# Nanobody variants against a Rhodobacterales lysozyme inhibitor

Target, the lysozyme inhibitor from Rhodobacterales: MIRSVLICGLMLGAEAAQADIKSADVKMAEYICDRDVRLSVVYINSDGPEAFAVMQIEGRLVALETVRSGSGALYAEIGKNDTGYNWFTKGDEALLGHGNTEGTTILPGCHTAG

Starting nanobody, numbered sequentially along the chain: QVQLVETGGGLVQAGGSLRLSCAASGNISGVFQTGWYRQAPGKQRELVAAITTKGFERYADSVQGRFTISRDNAKNAVYLQMNSLTPEDTAVYFCNALRSTGPGLFDIKSYWGQGTQVTVSS

Predicted complex (target, then binder):
Amino acid sequence: MIRSVLICGLMLGAEAAQADIKSADVKMAEYICDRDVRLSVVYINSDGPEAFAVMQIEGRLVALETVRSGSGALYAEIGKNDTGYNWFTKGDEALLGHGNTEGTTILPGCHTAG
Amino acid sequence: QVQLVETGGGLVQAGGSLRLSCAASGNISGVFQTGWYRQAPGKQRELVAAITTKGFERYADSVQGRFTISRDNAKNAVYLQMNSLTPEDTAVYFCNALRSTGPGLFDIKSYWGQGTQVTVSS
Repeated sequence: MIRSVLICGLMLGAEAAQADIKSADVKMAEYICDRDVRLSVVYINSDGPEAFAVMQIEGRLVALETVRSGSGALYAEIGKNDTGYNWFTKGDEALLGHGNTEGTTILPGCHTAG
Repeated sequence: QVQLVETGGGLVQAGGSLRLSCAASGNISGVFQTGWYRQAPGKQRELVAAITTKGFERYADSVQGRFTISRDNAKNAVYLQMNSLTPEDTAVYFCNALRSTGPGLFDIKSYWGQGTQVTVSS
């Protein structure tokens, strides 16, 4: 029975020490875009160079990862390279593209809603 | 129908500058973005810079800090100021416009100019 008490105590302590995921690593943003389109975005940041975004577009969850950008942040749909959605942000502004990440915009004028 | 006419291309020495102009005419209602693409021999067409009608600008990594896009709403014109040019900037530069054609996310039509040659000699 001593081992059972130690396992319970270690599990509580270890779980607290092992649970290093914080709400600060995940942020939600709401955008209002042209044509009154609303987009919800979850930004996921790690301590590495990569960051991710998840957004719902046309009834489908779309996962995106950062790619190199000359200005602002560019996220490209994972596994699609130049053929999927892309999300370009700069401060509180953003736009949604599709296809080549080189500027095929489909939804401009996105701004954070608060 | 949108017509796009590019001007300002030419031959320039490395380190020099050029200013490209793109004038839009025709049914420009619903145009929400105008920009510049370029295509060098043997390469795919790539974005250089784009600007939305609300002023949101984008640039390719290779031109950031050297090129500036701007627009004149009264003239329906978009400009590309190209500074510190290098031979790697040699390409045909195309004006592009995106026009919304309906309420759907993909109700968009793309229009292209005929292109203007930019040649940067070393």

All structures here are models, and every effect on binding is a prediction rather than a measurement.

## 1. Position 59

Editing tyrosine 59 to aspartate in the nanobody's CDR2 is predicted to be advantageous. The tyrosine only grazes target Ser71, whereas Asp59 hydrogen bonds to that serine, including its backbone, and pairs backbone to backbone with target Gly70. A short polar side chain probably suits this small-residue loop better than a bulky ring. Nearby, binder Phe56 gains contact with target Ala94, and the backbone of binder Glu57 bonds to target Lys90. This variant becomes the parent sequence.

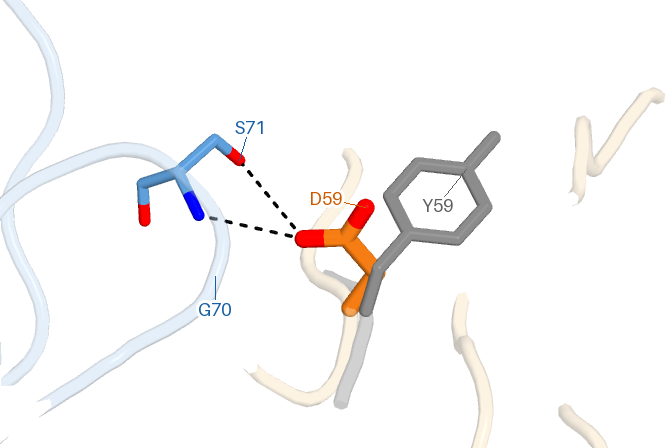
Tyrosine 59 to aspartate beside target Gly70 and Ser71, with the old side chain gray, the new one orange and target residues blue. The close-ups each come from a single predicted structure, whose polar contacts are dashed; the text counts only contacts that most of the models share.

## 2. Positions 59, 98 and 106

With aspartate 59 to tyrosine, leucine 98 to phenylalanine and phenylalanine 106 to serine, predicted affinity is much lower. No reliable binding pose emerges. In the parent sequence, Asp59 bonds to the target's Gly70–Ser71 loop, Leu98 rests against target Thr104 and Thr105, and Phe106 contacts target Tyr85, His98 and Ile106. Serine cannot cover the surface that ring does, making it a plausible culprit, but the three effects cannot be separated.

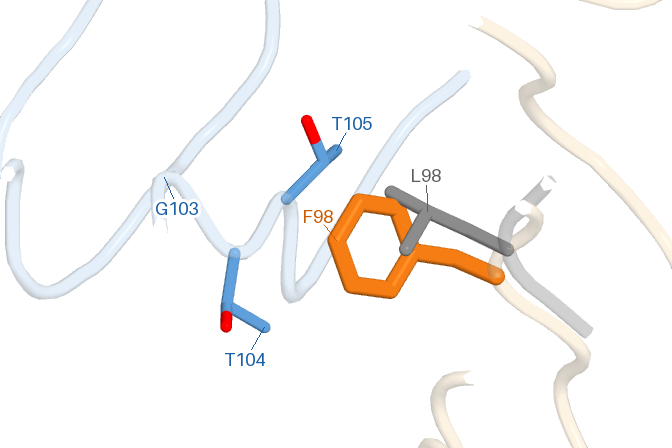
Leucine 98 to phenylalanine, with target Gly103, Thr104 and Thr105.

## 3. Position 32

Changing phenylalanine 32 to tryptophan in CDR1 is predicted to be severely damaging. Binder Phe32 lies against target Thr105 and Pro108, and with tryptophan the complex cannot be modeled with confidence. Both side chains are aromatic, so the likely problem is the size or shape of the larger ring.

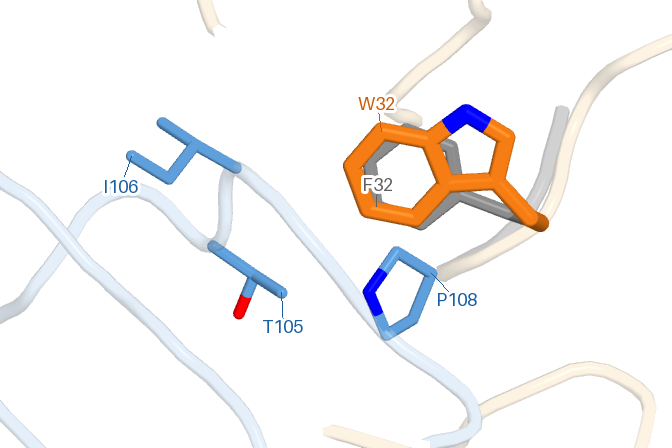
Phenylalanine 32 to tryptophan, with target Thr105, Ile106 and Pro108.

## 4. Position 56

Predicted affinity is higher after editing phenylalanine 56 to leucine in CDR2. Both side chains meet the same target residues: Phe88, Lys90, Glu93, Ala94 and Leu95. The contacts therefore do not explain the gain, though a smaller, branched hydrophobic group may settle more easily against these strands. Leu56 is carried forward in the parent sequence.

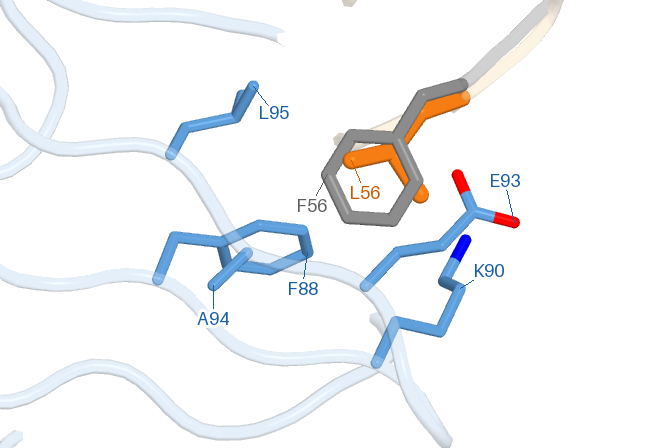
Phenylalanine 56 to leucine among target Phe88, Lys90, Glu93, Ala94 and Leu95.

## 5. Positions 33, 100 and 108

Combining glutamine 33 to proline, serine 100 to isoleucine and isoleucine 108 to valine is predicted to be damaging. Proline, which has no polar side chain, loses the glutamine's hydrogen bond to target Thr105. Binder Ile100 leans on target Arg35, which serine hardly reached, and binder Val108 still meets target Ile106.

The pose also moves. Binder Thr52 and Thr53 engage target Glu93 and Pro108, respectively, but binder Phe32 leaves target Thr105, Leu56 leaves target Phe88, and Lys54 loses its salt bridge to target Asp34. Proline could be disturbing CDR1, although no edit is isolated here.

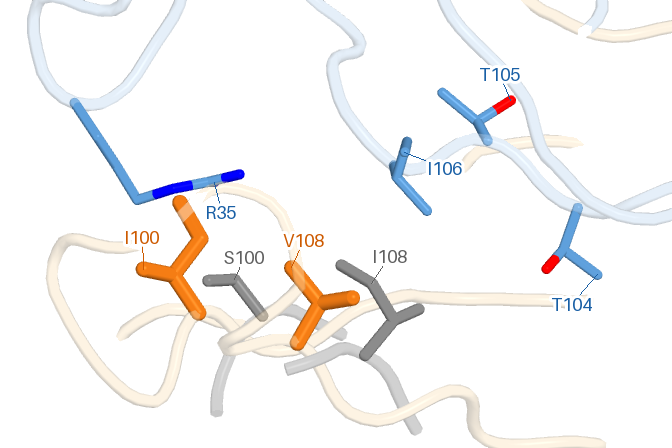
Isoleucine 108 to valine and serine 100 to isoleucine, with target Arg35, Thr104, Thr105 and Ile106.

## 6. Position 58

Arginine 58 to tyrosine, in CDR2, makes predicted affinity far lower. The arginine lies against target Phe88 and hydrogen bonds to the backbone of target Thr101. Tyrosine keeps the Phe88 contact, adds target Leu95 and bonds to target Thr105 instead. Meanwhile, the backbones of binder Gly102 and Pro103 lose their bonds to target Arg35. A flexible, positive side chain may suit the aromatic ring and acidic surroundings better, and the new contacts apparently do not compensate.

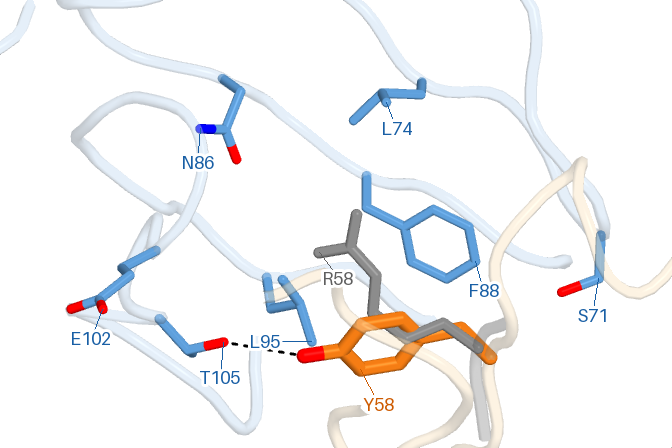
Arginine 58 to tyrosine, with target residues including Phe88, Leu95 and Thr105.

## 7. Position 105

The CDR3 edit leucine 105 to glycine is predicted to be highly damaging. Binder Leu105 nestles against target Glu58, Ile106 and Leu107, and without it no dependable pose is found. Glycine removes the hydrophobic side chain and loosens the backbone, either of which could undermine this part of the interface.

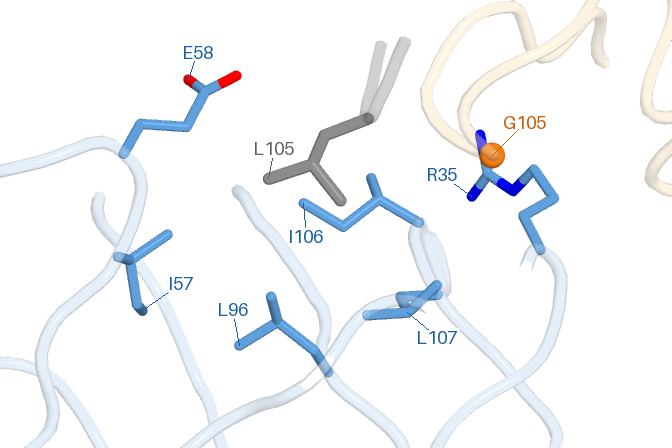
Leucine 105 to glycine, laid onto the parent sequence's pose, with target residues including Glu58, Ile106 and Leu107.

## 8. Positions 57, 98 and 105

For glutamate 57 to arginine, leucine 98 to glutamine and leucine 105 to lysine together, predicted affinity is much lower. Binder Arg57 retains the backbone bond to target Lys90. Binder Gln98 still touches target Thr104, but trades packing against Thr105 for a bond to its backbone. Binder Lys105 abandons the leucine's site for target Val37.

Among other rearrangements, binder Phe106 gains contact with target Glu58, while binder Arg58 and Pro103 lose their bonds to target Thr101 and Arg35, respectively. Making two hydrophobic contact residues polar is a likely cost, though no single edit can be blamed.

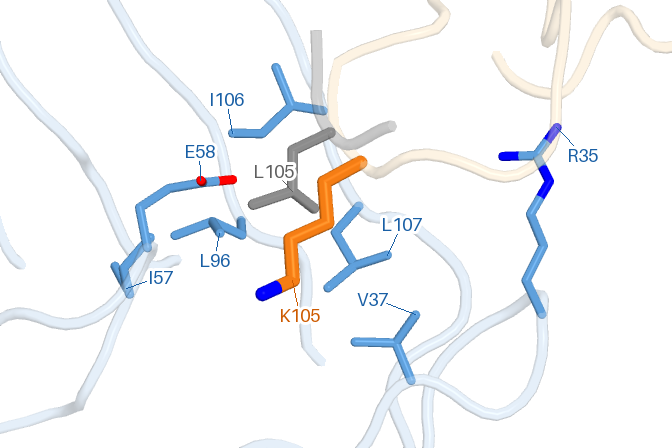
Leucine 105 to lysine, with target residues including Val37, Glu58, Ile106 and Leu107.

## 9. Position 54

Editing lysine 54 to asparagine in CDR2 is predicted to be tolerated, with little change in affinity. The salt bridge to target Asp34 disappears, leaving Asn54 only brushing target Glu93 and Gly109, and binder Gln64 loses contact with target Gly70. The bridge seems to contribute little, as is common for charge pairs exposed to water. The parent sequence keeps lysine.

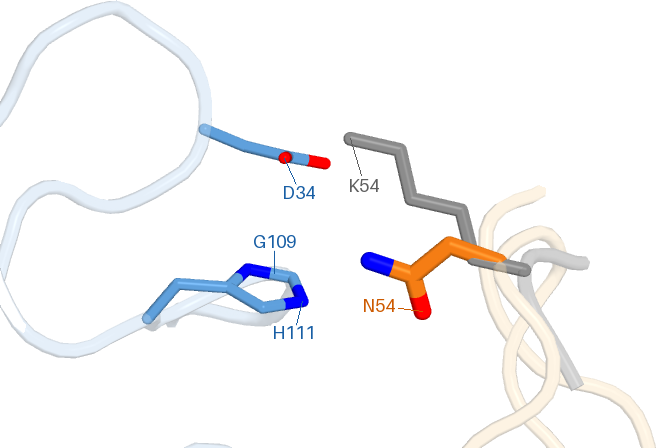
Lysine 54 to asparagine, with target Asp34, Gly109 and His111.

## 10. Positions 58, 103 and 108

The combination of arginine 58 to lysine, proline 103 to arginine and isoleucine 108 to valine is predicted to be advantageous. Binder Lys58 stays against target Phe88 without the bond to Thr101. Binder Arg103 packs against target Arg35, replacing the proline's backbone hydrogen bond, and binder Val108 keeps contact with target Ile106. These changes offer no clear reason for the gain, and no one edit can be credited. All three enter the parent sequence.

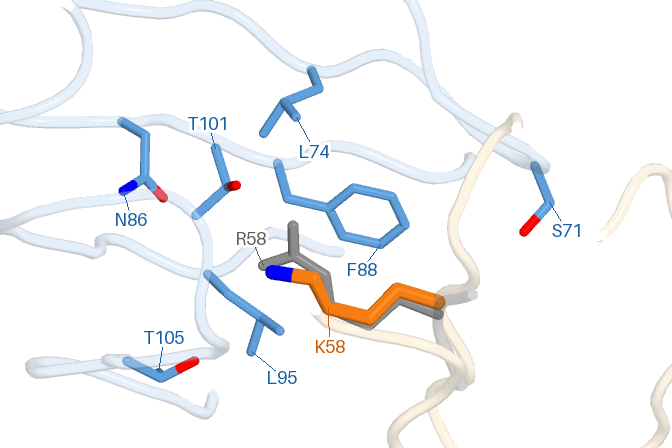
Arginine 58 to lysine, with target residues including Phe88, Leu95 and Thr101.

## 11. Position 100

Predicted affinity is about the same with serine 100 to glutamine in CDR3. Serine has no persistent target contact, while the longer glutamine reaches target Arg35. Binder Glu46 also comes near the like-charged target Glu102. The added contact may be too peripheral to matter, and serine stays.

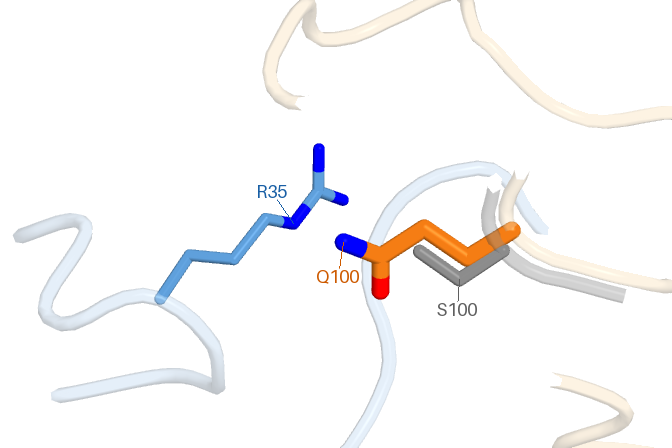
Glutamine replacing serine 100, beside target Arg35.

## 12. Position 58

Reverting lysine 58 to arginine is predicted to be tolerated, with no clear gain or loss. Either side chain rests on target Phe88, consistent with a site that accepts long, positive residues. This suggests that lysine alone does not account for the gain in variant 10. The parent sequence is unchanged.

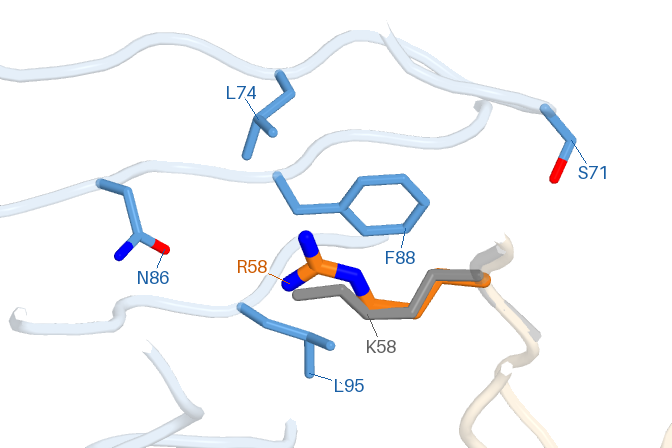
Lysine 58 to arginine, with target Ser71, Leu74, Asn86, Phe88 and Leu95.

## 13. Positions 52, 58 and 105

Threonine 52 to valine, lysine 58 to phenylalanine and leucine 105 to isoleucine are together predicted to be severely damaging. The variant has no credible pose. In the parent sequence, Thr52 touches target Leu95, Lys58 meets target Phe88, and Leu105 contacts target Glu58 and Leu107. The ring at binder position 58 recalls the tyrosine of variant 6, but the lost threonine hydroxyl or isoleucine's different branching could also matter.

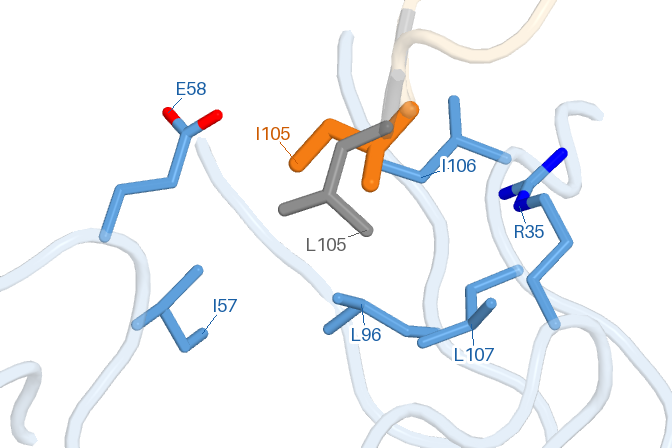
Leucine 105 to isoleucine, with target residues including Glu58, Ile106 and Leu107.

## 14. Position 104

Glycine 104 to arginine, in CDR3, leaves predicted affinity essentially unchanged. Both residues hydrogen bond to target Arg35 through their backbone, which probably explains why so different a side chain is accepted. The edit is not carried forward.

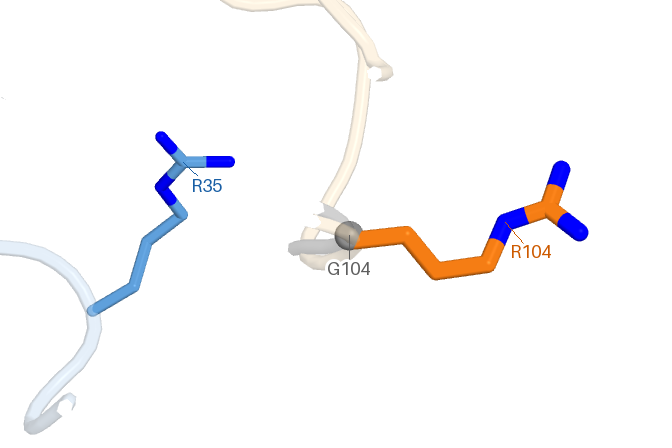
Glycine 104 to arginine next to target Arg35.

## 15. Position 54

The edit lysine 54 to arginine is predicted to be tolerated, with similar affinity. Arginine preserves the salt bridge to target Asp34 and adds contact with target Gly109, while binder Glu46 approaches the like-charged target Glu102. Since asparagine also makes little difference, this position appears permissive. Lysine remains in the parent sequence.

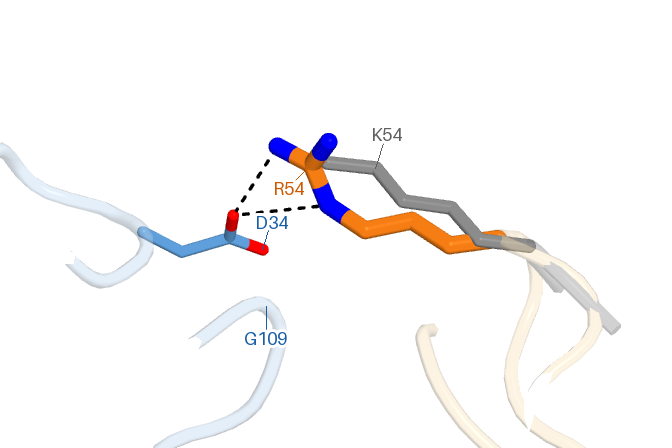
Lysine 54 to arginine, with target Asp34 and Gly109.

## 16. Positions 54, 58 and 103

With lysine 54 to arginine, lysine 58 to arginine and arginine 103 to proline, predicted affinity hardly moves. Binder Arg54 bridges to target Asp34, Arg58 contacts target Phe88 and regains the bond to Thr101, and Pro103 recovers its backbone bond to target Arg35. Binder Glu46 again nears target Glu102.

Two edits from variant 10 are thus undone without evident cost. That hints at Val108 as the useful one, but it is never tested alone and also appears in the unfavorable variant 5. The parent sequence stays as it is.

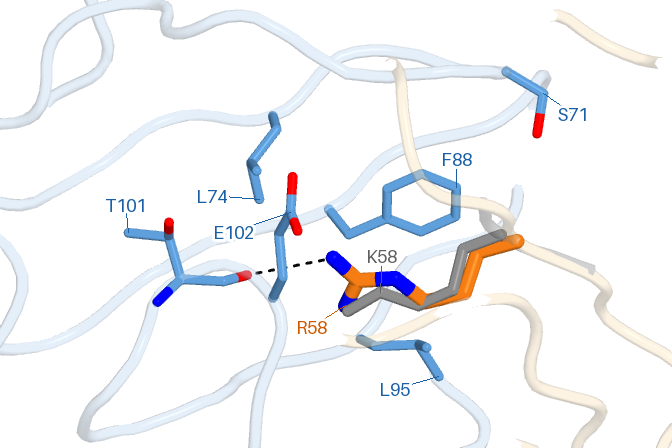
Lysine 58 to arginine, with target residues including Phe88, Thr101 and Glu102.

## 17. Position 98

Predicted affinity is lower for leucine 98 to aspartate in CDR3. Leucine covers target Thr104 and Thr105, whereas the shorter aspartate only skims Thr105. Binder Lys58 gains contact with target Leu95, apparently without making up the loss. The threonines' methyl groups likely suit a nonpolar partner better than a carboxylate, and leucine is retained.

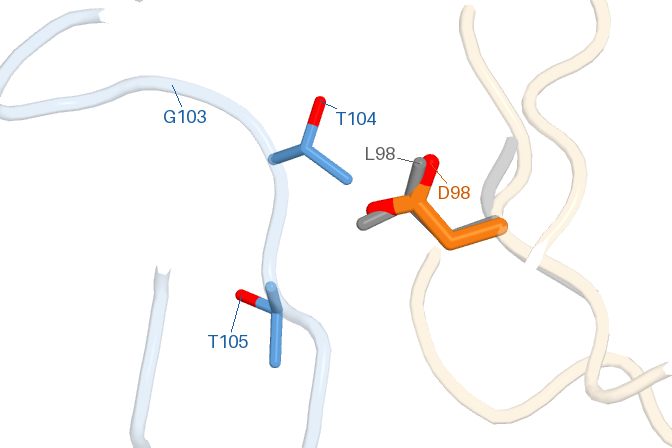
Leucine 98 to aspartate, with target Gly103, Thr104 and Thr105.

## 18. Position 102

Changing glycine 102 to aspartate in CDR3 is predicted to be damaging. Glycine scarcely touches target Arg35 and aspartate makes no lasting contact, so the effect looks indirect. Binder Leu105 slides from target Glu58 and Leu107 to Val37, and binder Phe106 exchanges target Tyr85 for Glu58 and Leu96. Glycine may allow a loop shape that seats both hydrophobic residues.

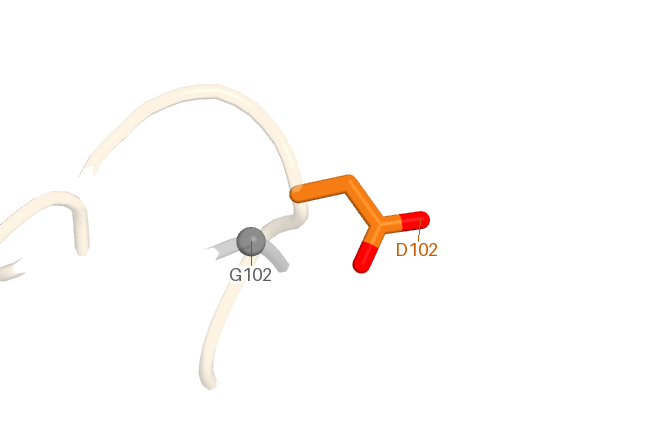
Glycine 102 to aspartate, with no target residue close enough to be drawn.

## 19. Positions 57, 58 and 98

Predicted affinity is far lower with glutamate 57 to methionine, lysine 58 to methionine and leucine 98 to histidine. The binding pose becomes uncertain. In the parent sequence, these residues supply the backbone bond to target Lys90, the contact with target Phe88 and the packing against target Thr104 and Thr105, respectively. Losing the positive charge at 58 or the aliphatic side chain at 98 would fit earlier variants, but the cause is unresolved.

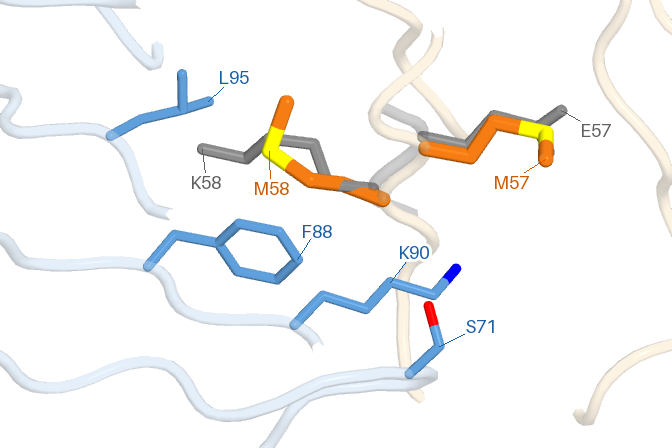
Lysine 58 to methionine and glutamate 57 to methionine, with target Ser71, Phe88, Lys90 and Leu95.

## The final design

Variant 10 is the best overall, with a confidently modeled interface and much higher predicted affinity than the starting nanobody. It carries Leu56, Lys58, Asp59, Arg103 and Val108.

Final sequence: QVQLVETGGGLVQAGGSLRLSCAASGNISGVFQTGWYRQAPGKQRELVAAITTKGLEKDADSVQGRFTISRDNAKNAVYLQMNSLTPEDTAVYFCNALRSTGRGLFDVKSYWGQGTQVTVSS

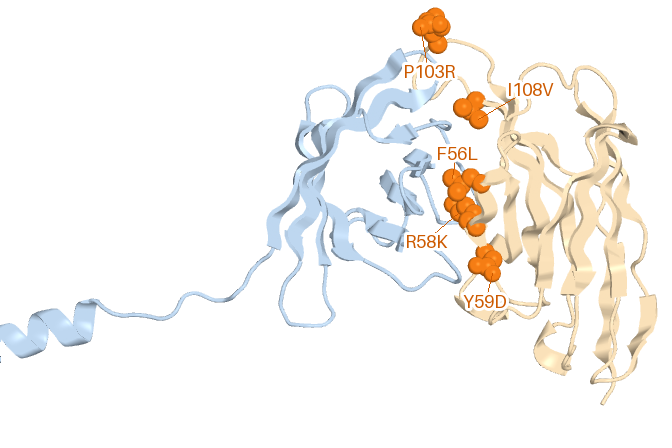
The whole final complex, with the target pale blue, the binder pale orange and side chains that differ from the start as orange spheres.

## What this target wants from a binder

In CDR2, the predictions favor aspartate at 59 for hydrogen bonding to the target's Gly70–Ser71 loop, leucine at 56 against the strands bearing target Phe88 and Leu95, and lysine or arginine at 58 beside target Phe88. Binder Asp61 forms a salt bridge with target Arg68, though its importance is untested.

Across the target's Thr104–Pro108 loop, the models favor closely fitting hydrophobic side chains: binder Phe32, Leu98 and Leu105, with Gly102 probably supporting the shape of CDR3. Binder Phe106, Val108 and the hydrogen-bonding Gln33 also engage this loop, although they are edited only in combinations. Binder positions 54, 100 and 104 tolerate the substitutions tried, and 103 appears to accept proline or arginine.

The predictions argue against tryptophan at binder position 32, tyrosine at 58, aspartate at 98 or 102, and glycine at 105. Overall, they favor preserving the snug hydrophobic contacts and short polar bonds over adding bulk or peripheral contacts.